Antibody substitutions at a site on the Klausavirus head-to-tail stopper

How do you cover a surface that mixes large aromatic rings with polar side chains and exposed backbone? That is the problem at this site on the Klausavirus head-to-tail stopper. Burying a ring is generally favorable, but a polar group buried beside it gives up its water and needs a new hydrogen-bond partner.

The target sequence is: MTTMAEYKTEPRKASELKTGDIVHTWQLRVRVNEVKSARAYGQEEDLKREGHPPLVFWTVGTVLNLEEAKEAGFPASWCGSDGDGNPTWQVQSNDRSTWAVEV

The starting antibody Fv is: VH: QVQLVQSGAEVKKPGASVKVSCKASGYTFTYYIMHWVRQAPGQGLEWMGYIYPRLGTIKYNEKFKGKATMTSDTSASTAYMELSSLRSDDTAVYYCARSFGQHGYLDYWGQGTTVTVSS VL: DIVMTQSPSTLSASVGDRVTITCKASQSVIFYLAWYQQKPGKAPKLLISDASYLESGVPSRFSGSGSGTEFTLTISSLQPDDFATYFCQQAFSPLVTFGQGTKLEIK

Computed backbone of the complex, before any changes:
Amino acid sequence: MTTMAEYKTEPRKASELKTGDIVHTWQLRVRVNEVKSARAYGQEEDLKREGHPPLVFWTVGTVLNLEEAKEAGFPASWCGSDGDGNPTWQVQSNDRSTWAVEV
Amino acid sequence: QVQLVQSGAEVKKPGASVKVSCKASGYTFTYYIMHWVRQAPGQGLEWMGYIYPRLGTIKYNEKFKGKATMTSDTSASTAYMELSSLRSDDTAVYYCARSFGQHGYLDYWGQGTTVTVSS
Amino acid sequence: DIVMTQSPSTLSASVGDRVTITCKASQSVIFYLAWYQQKPGKAPKLLISDASYLESGVPSRFSGSGSGTEFTLTISSLQPDDFATYFCQQAFSPLVTFGQGTKLEIK
């Protein structure tokens, strides 16, 4: 069984995430199902001044390693589930944030 | 500009409770997670938990479950933390601090609220 | 819980010195690491996120490096305003943890 630590990752901005990317976050391996964006109300000017898109991004994905994460101490009750019972993880981010994405 | 303004210092006797407020301005309150962090005199920083107003989610560090109760009033852009059954070792500065989404970096902090518990 | 251990606990230095503070994690946090500066009587201030991203308004003499379990904060030429306590913090786990702090004192 390949553990989370054995996967190689590289940094990726929230704006660069695509469906199918596998993100390492909160001790989870999350395969991105959908990425949405909207205006970063209340933060647009700050983000522009810092050289980032004035957007927030929502990413929702399927958790691939829930049992491994539970063994490492992740609180499994924090996950959602999809219509088929698969564990899901939803995050909100902007381009100040960098994600570790599997290569 | 982002501001987190906390309620003033409190002096309490053991067994009492205290409710600390943290009023946010300059950003969309519900887009950010509000954390509470304590710092006992001369000590480091200890994370207590968070409230995520957008989802209505509240998570506690297990150490503080039953001691702390976190709430928010979205219409007032204000987060609250109540500490119950105060003991002398609850004496600390209590900070609110925000993060964007689940990245967990605390980019803006309130000024802190000193709670002193003495007999 | 992911334990964050800083070294040294106290560092004495002079204005103009190059100083380095180390933070070790008990397990890999990839690059999900922040550095904070705290002056007496004040709230901490975020300096660096994602191990090396310098936050807005932070002087360029501050830099961060590292990945996995070992991270450093470097101040290239120490200024009077830099005497403070510094904390690292991992953001890889939803259970937030801080290093115990490094107090940077004037020599």

All structures and binding outcomes here are computer predictions, not measurements. H: and L: mark the antibody's heavy and light chains, residues without a prefix belong to the target, and numbering is sequential along each chain rather than following an antibody scheme.

At the start, CDR-H3 lies along the target strand around Q92, CDR-L1 covers the stretch around A100, and CDR-H2 and CDR-L3 both reach W26 and W78. Each variant is built on and compared with the best design so far, called the working design.

It would seem that H:H103R leaves predicted affinity far lower. This CDR-H3 histidine rests against S93, S97 and W99. Arginine keeps S97 and W99 and hydrogen-bonds to the T98 backbone, but lets go of S93, while neighboring H:Q102 loses its bond to the Q92 backbone. A compact ring probably fits here better than a long, charged chain, and the histidine stays.

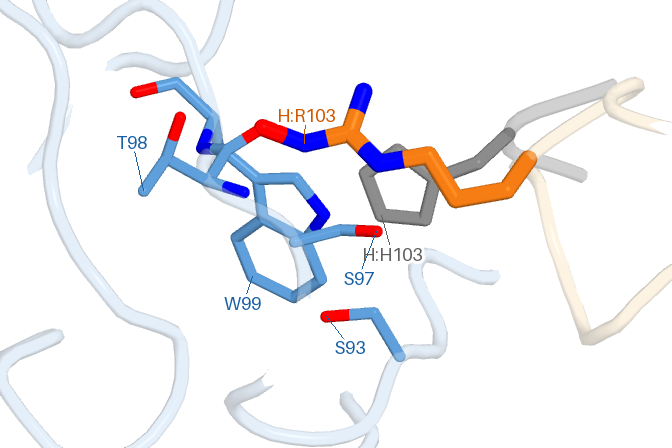
H:H103R near S93, S97, T98 and W99, with the old side chain in gray, the new one in orange and target residues in blue. The close-ups each come from a single predicted structure, whose polar contacts are dashed; the text follows the consensus of the predictions, so the two can differ.

Versus the working design, H:G104L is predicted to bind better. Glycine at this CDR-H3 position has no lasting contact with the target, whereas leucine reaches the loop residue W26. Covering that indole with an aliphatic side chain plausibly outweighs the loss of contact between H:Y50 and W78. The substitution is carried forward.

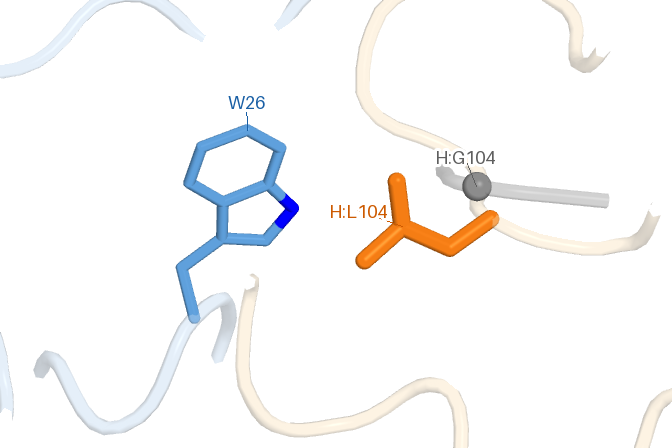
H:G104L beside the target's W26.

The binder is next changed by H:Y32G, and modelled binding suffers. The CDR-H1 tyrosine both lies against Q43 and hydrogen-bonds to it, and glycine does neither. H:F100 picks up contact with Q43, but that apparently cannot replace a side chain offering a flat face and a polar tip together. The tyrosine is kept.

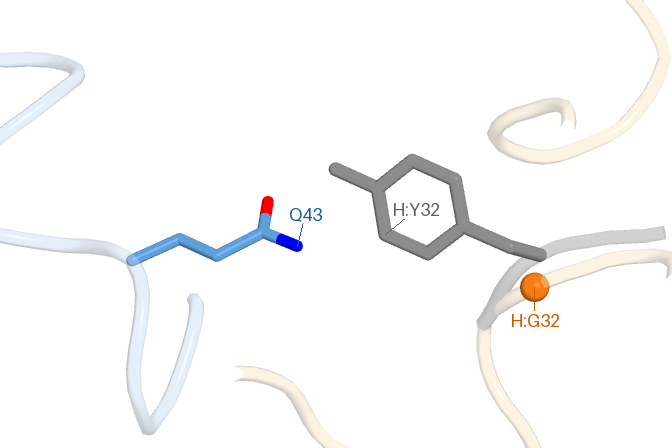
H:Y32G beside the target's Q43.

Think of H:F100T as a downgrade to predicted binding. The phenylalanine in CDR-H3 spans V56, Q92, S93 and N94, while threonine only grazes Q92, S93 and N94. The backbone of H:G101 gains hydrogen bonds to W26 and Q92, but these seem not to make up for the broad ring, so the working design is unchanged.

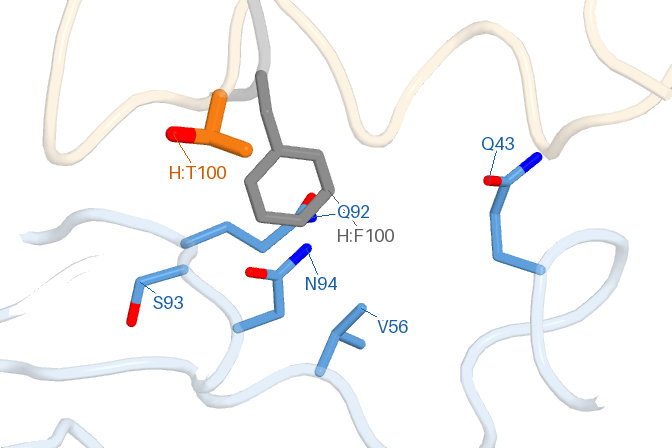
H:F100T among Q43, V56, Q92, S93 and N94.

Against the target, the L:F31H variant is computed to perform about on par with the working design. In CDR-L1, phenylalanine touches P11, W99 and A100. Histidine gives up P11, retains the others and hydrogen-bonds to both the side chain and backbone of T98. This looks like an even trade of nonpolar for polar contact, and it is not adopted.

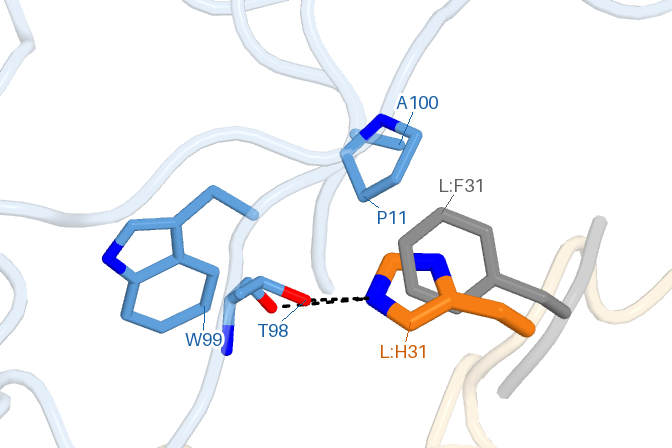
L:F31H with P11, T98, W99 and A100.

What H:R54H produces is essentially unaltered binding in the prediction. The CDR-H2 arginine leans on W58, and the shorter histidine finds no regular partner on the target. That suggests the W58 contact contributes little. With nothing gained, arginine remains.

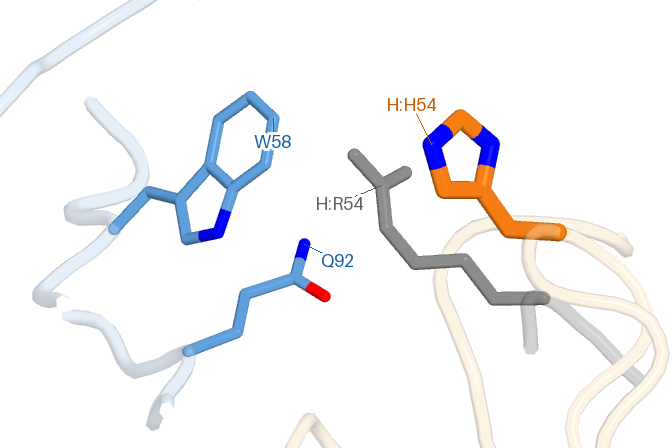
H:R54H near W58 and Q92.

L:S93L appears to lower the computed affinity. Serine in CDR-L3 sits against Q27 and, in the working design, hydrogen-bonds to it. Leucine still touches Q27 but cannot supply that bond, and adjacent L:F92 loses its backbone pairing with Q27 too. The larger side chain may disturb a closely fitted polar arrangement, and it is set aside.

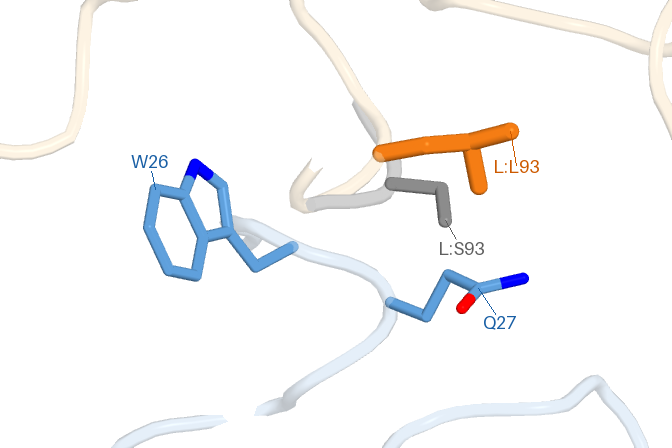
L:S93L next to W26 and Q27.

Compared with the working design, H:G101S is expected to bind worse. This CDR-H3 glycine only brushes Q92, while serine presses against it and hydrogen-bonds to its side chain and backbone. Those gains do not explain the result. The loop may need glycine's conformational freedom, or the loss of H:Y31 from V56 and H:R54 from W58 may reflect a poorer overall fit. Glycine stays.

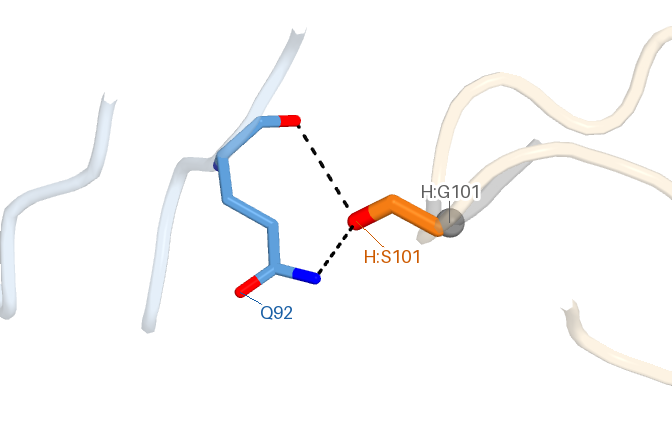
H:G101S beside the target's Q92.

With L:P94N, what follows is a large impairment of predicted binding. The CDR-L3 proline nestles among W26, F74 and W78, and asparagine holds on to W26 alone. The hydrogen bond from L:S93 to Q27 also disappears. Proline likely provides both a nonpolar surface for these rings and a restrained loop shape, which a flexible amide would not. It is retained.

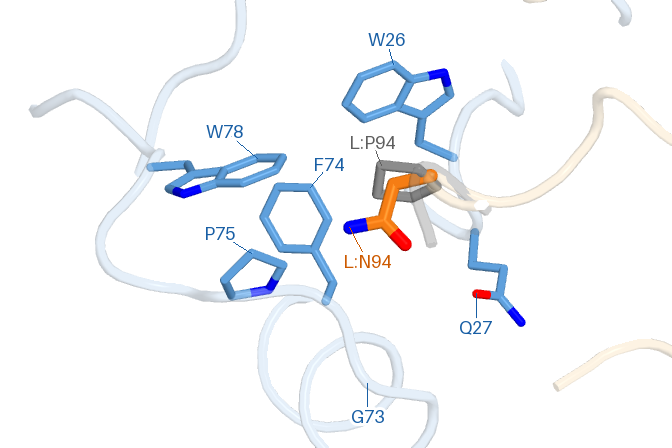
L:P94N with W26, Q27, G73, F74, P75 and W78.

Count L:S93Y as a step down in modelled binding. Tyrosine maintains contact with Q27 but, like leucine, loses serine's hydrogen bond to it. It does carry a hydroxyl, though presumably too far from the backbone to do the same job. The working design keeps serine.

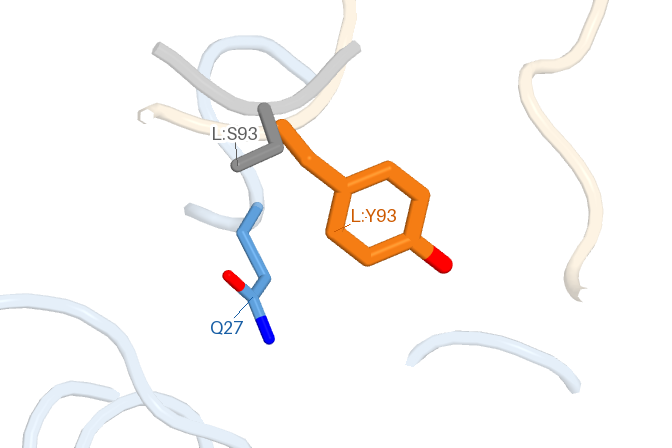
L:S93Y beside the target's Q27.

The H:Y52S variant is predicted to perform worse against the target than the working design. Here the CDR-H2 tyrosine hydrogen-bonds to Q92, and serine makes no persistent contact. Reach is the likely issue, since a hydroxyl so near the backbone cannot bridge the same gap. Tyrosine stays in place.

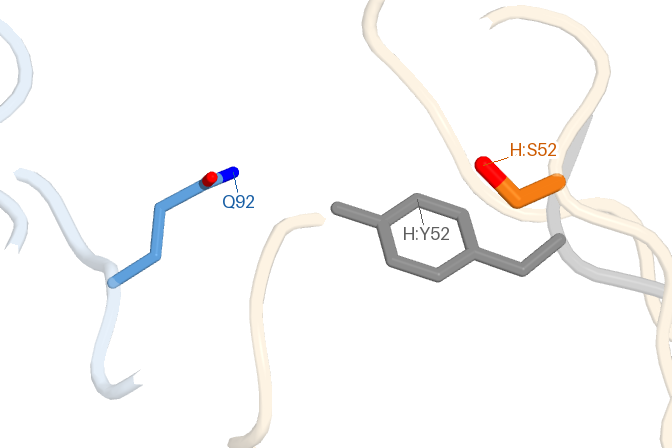
H:Y52S near the target's Q92.

H:T57L produces tighter computed binding. Threonine at this CDR-H2 position has no stable partner, while leucine extends to W78 on a target helix. H:Y50 regains W78 as L:P94 loses it, H:I33 meets W26, and H:F100 meets Q43. Better nonpolar cover for the tryptophans is a reasonable explanation. The working design now carries H:T57L+H:G104L.

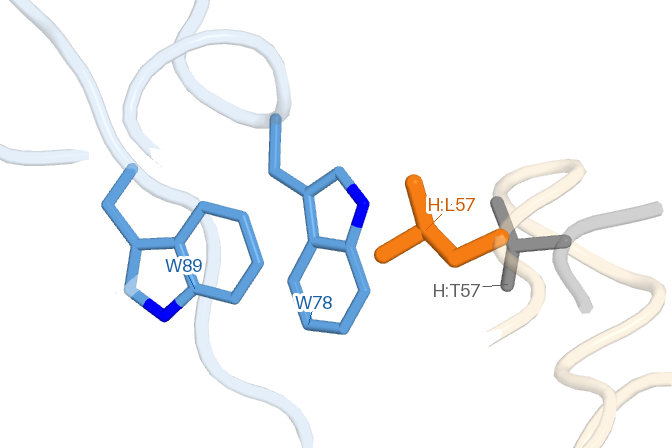
H:T57L with W78 and W89.

It would seem that H:L104I reduces expected affinity. Both isomers touch W26, so the direct contact does not tell them apart. With isoleucine, however, H:I33 comes off W26 and H:L57 comes off W78. Branching next to the backbone may shift the fit enough to loosen the surrounding packing. Leucine is kept.

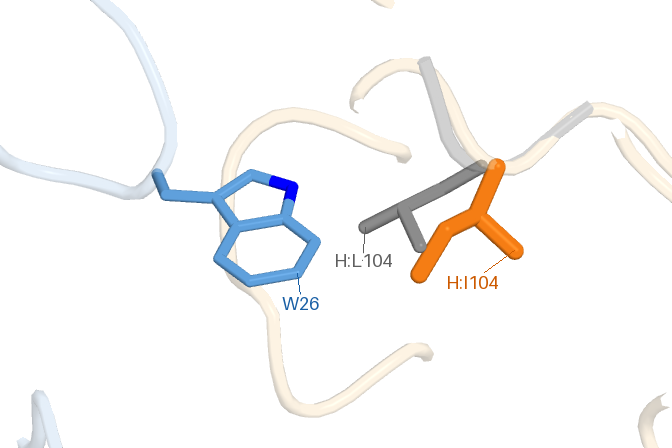
H:L104I beside the target's W26.

Relative to the working design, L:S93T binds worse in the prediction. Even this conservative substitution loses the hydrogen bond to Q27 while staying in contact with it. Leucine, tyrosine and threonine all share that loss, which suggests the position needs serine's small size as well as its hydroxyl. Serine again remains.

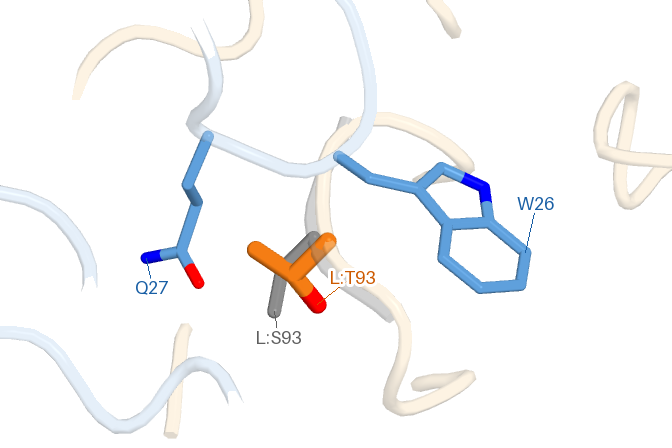
L:S93T next to W26 and Q27.

The substitution H:I33P brings a severe drop in modelled binding. Isoleucine in CDR-H1 lies against W26, and proline has no sustained target contact. H:Y50 also parts from W78, H:F100 from Q43 and H:H103 from S93. Proline removes a backbone NH and restricts local geometry, so the damage may well extend beyond the missing side chain. The variant is dropped.

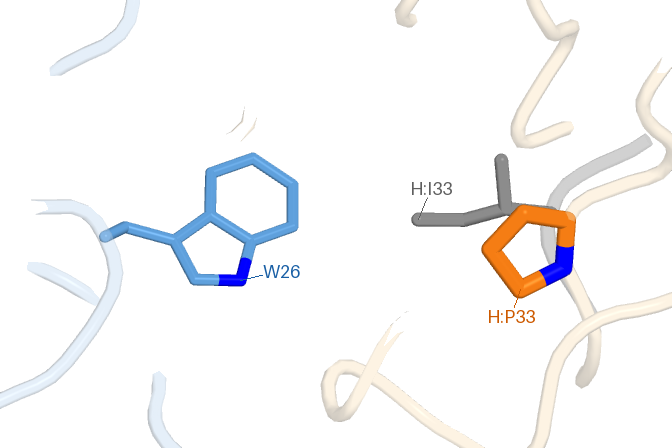
H:I33P near the target's W26.

Think of H:G101E as a setback for predicted binding. Where glycine scarcely meets Q92, glutamate contacts V91 and Q92, bonds to the Q92 backbone and uses its own backbone to bond to W26. Next door, H:Q102 trades its W26 packing and Q90 backbone bond for contact with S93 and W99. As with serine, added contacts bring no benefit, perhaps because a side chain here strains the loop. Glycine is retained.

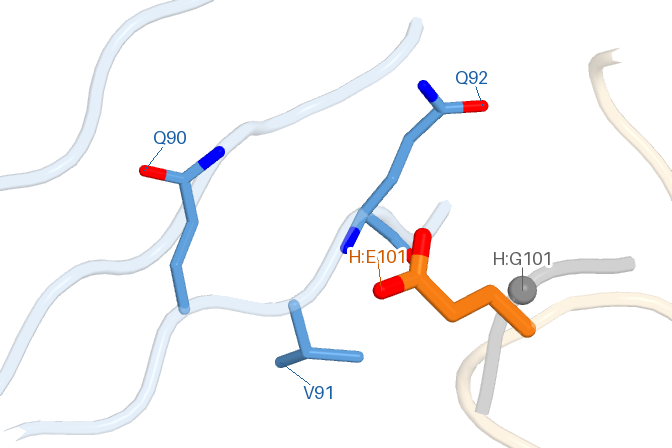
H:G101E along Q90, V91 and Q92.

Against the target, the H:Y50V variant is computed to outperform the working design. The CDR-H2 tyrosine touches W26 and W78, and the smaller valine keeps only W78. Meanwhile H:Q102 gains a hydrogen bond to T25, backbone pairing with Q92 and contact with W99, giving up its W26 packing and Q90 bond. With leucines now at H:57 and H:104, removing bulk may let CDR-H3 settle more comfortably. The substitution is adopted.

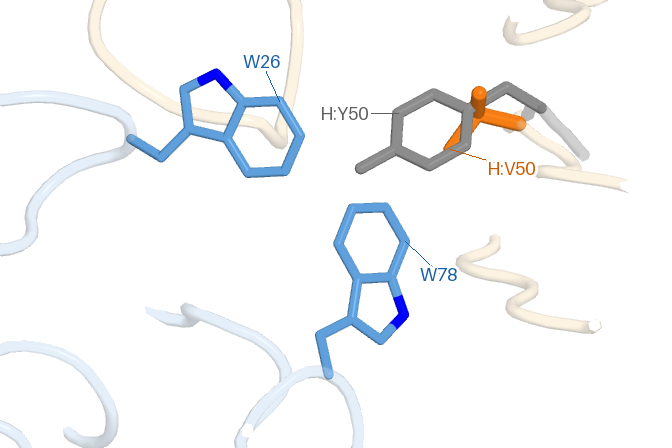
H:Y50V with W26 and W78.

The best design overall is therefore H:Y50V+H:T57L+H:G104L. It is predicted to bind far better than the starting antibody, and its interface is modelled with confidence.

Its sequence is: VH: QVQLVQSGAEVKKPGASVKVSCKASGYTFTYYIMHWVRQAPGQGLEWMGVIYPRLGLIKYNEKFKGKATMTSDTSASTAYMELSSLRSDDTAVYYCARSFGQHLYLDYWGQGTTVTVSS VL: DIVMTQSPSTLSASVGDRVTITCKASQSVIFYLAWYQQKPGKAPKLLISDASYLESGVPSRFSGSGSGTEFTLTISSLQPDDFATYFCQQAFSPLVTFGQGTKLEIK

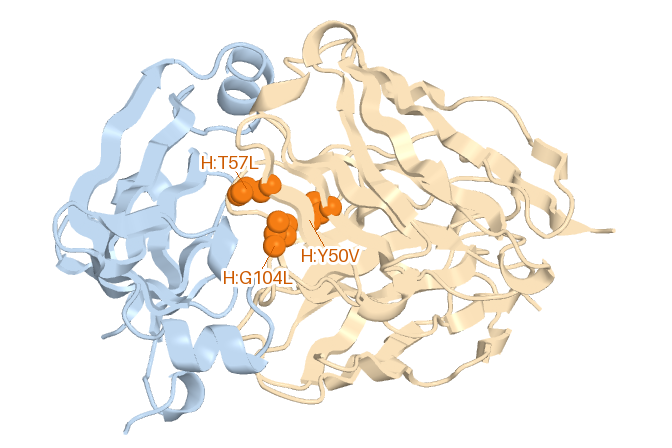
The whole final complex, with the target in pale blue, the binder in pale orange and the side chains of H:Y50V+H:T57L+H:G104L as orange spheres.

What the predictions favor at this site is, first, well-fitted aliphatic cover for W26 and W78. H:I33, H:L104 and L:P94 meet W26, while H:V50 and H:L57 meet W78. Shape appears to matter as much as hydrophobicity: leucine is preferred to both glycine and isoleucine at H:104, and valine to tyrosine at H:50, though that comparison is made only with both new leucines present.

Around this patch, they favor a broad aromatic ring at H:100, histidine at H:103, tyrosines at H:32 and H:52 with the reach for target glutamines, and serine at L:93 for its bond to Q27. H:Q102, L:Y32, L:D50 and L:F92 hydrogen-bond to the target backbone in the final model, but no variant tests them directly. L:31 and H:54 each accept histidine with little predicted change.

The predictions argue most strongly against arginine at H:103, proline at H:33 and exchanging the proline at L:94 for asparagine. They also discourage enlarging L:S93 or giving H:G101 a side chain, even one that makes new hydrogen bonds to the target.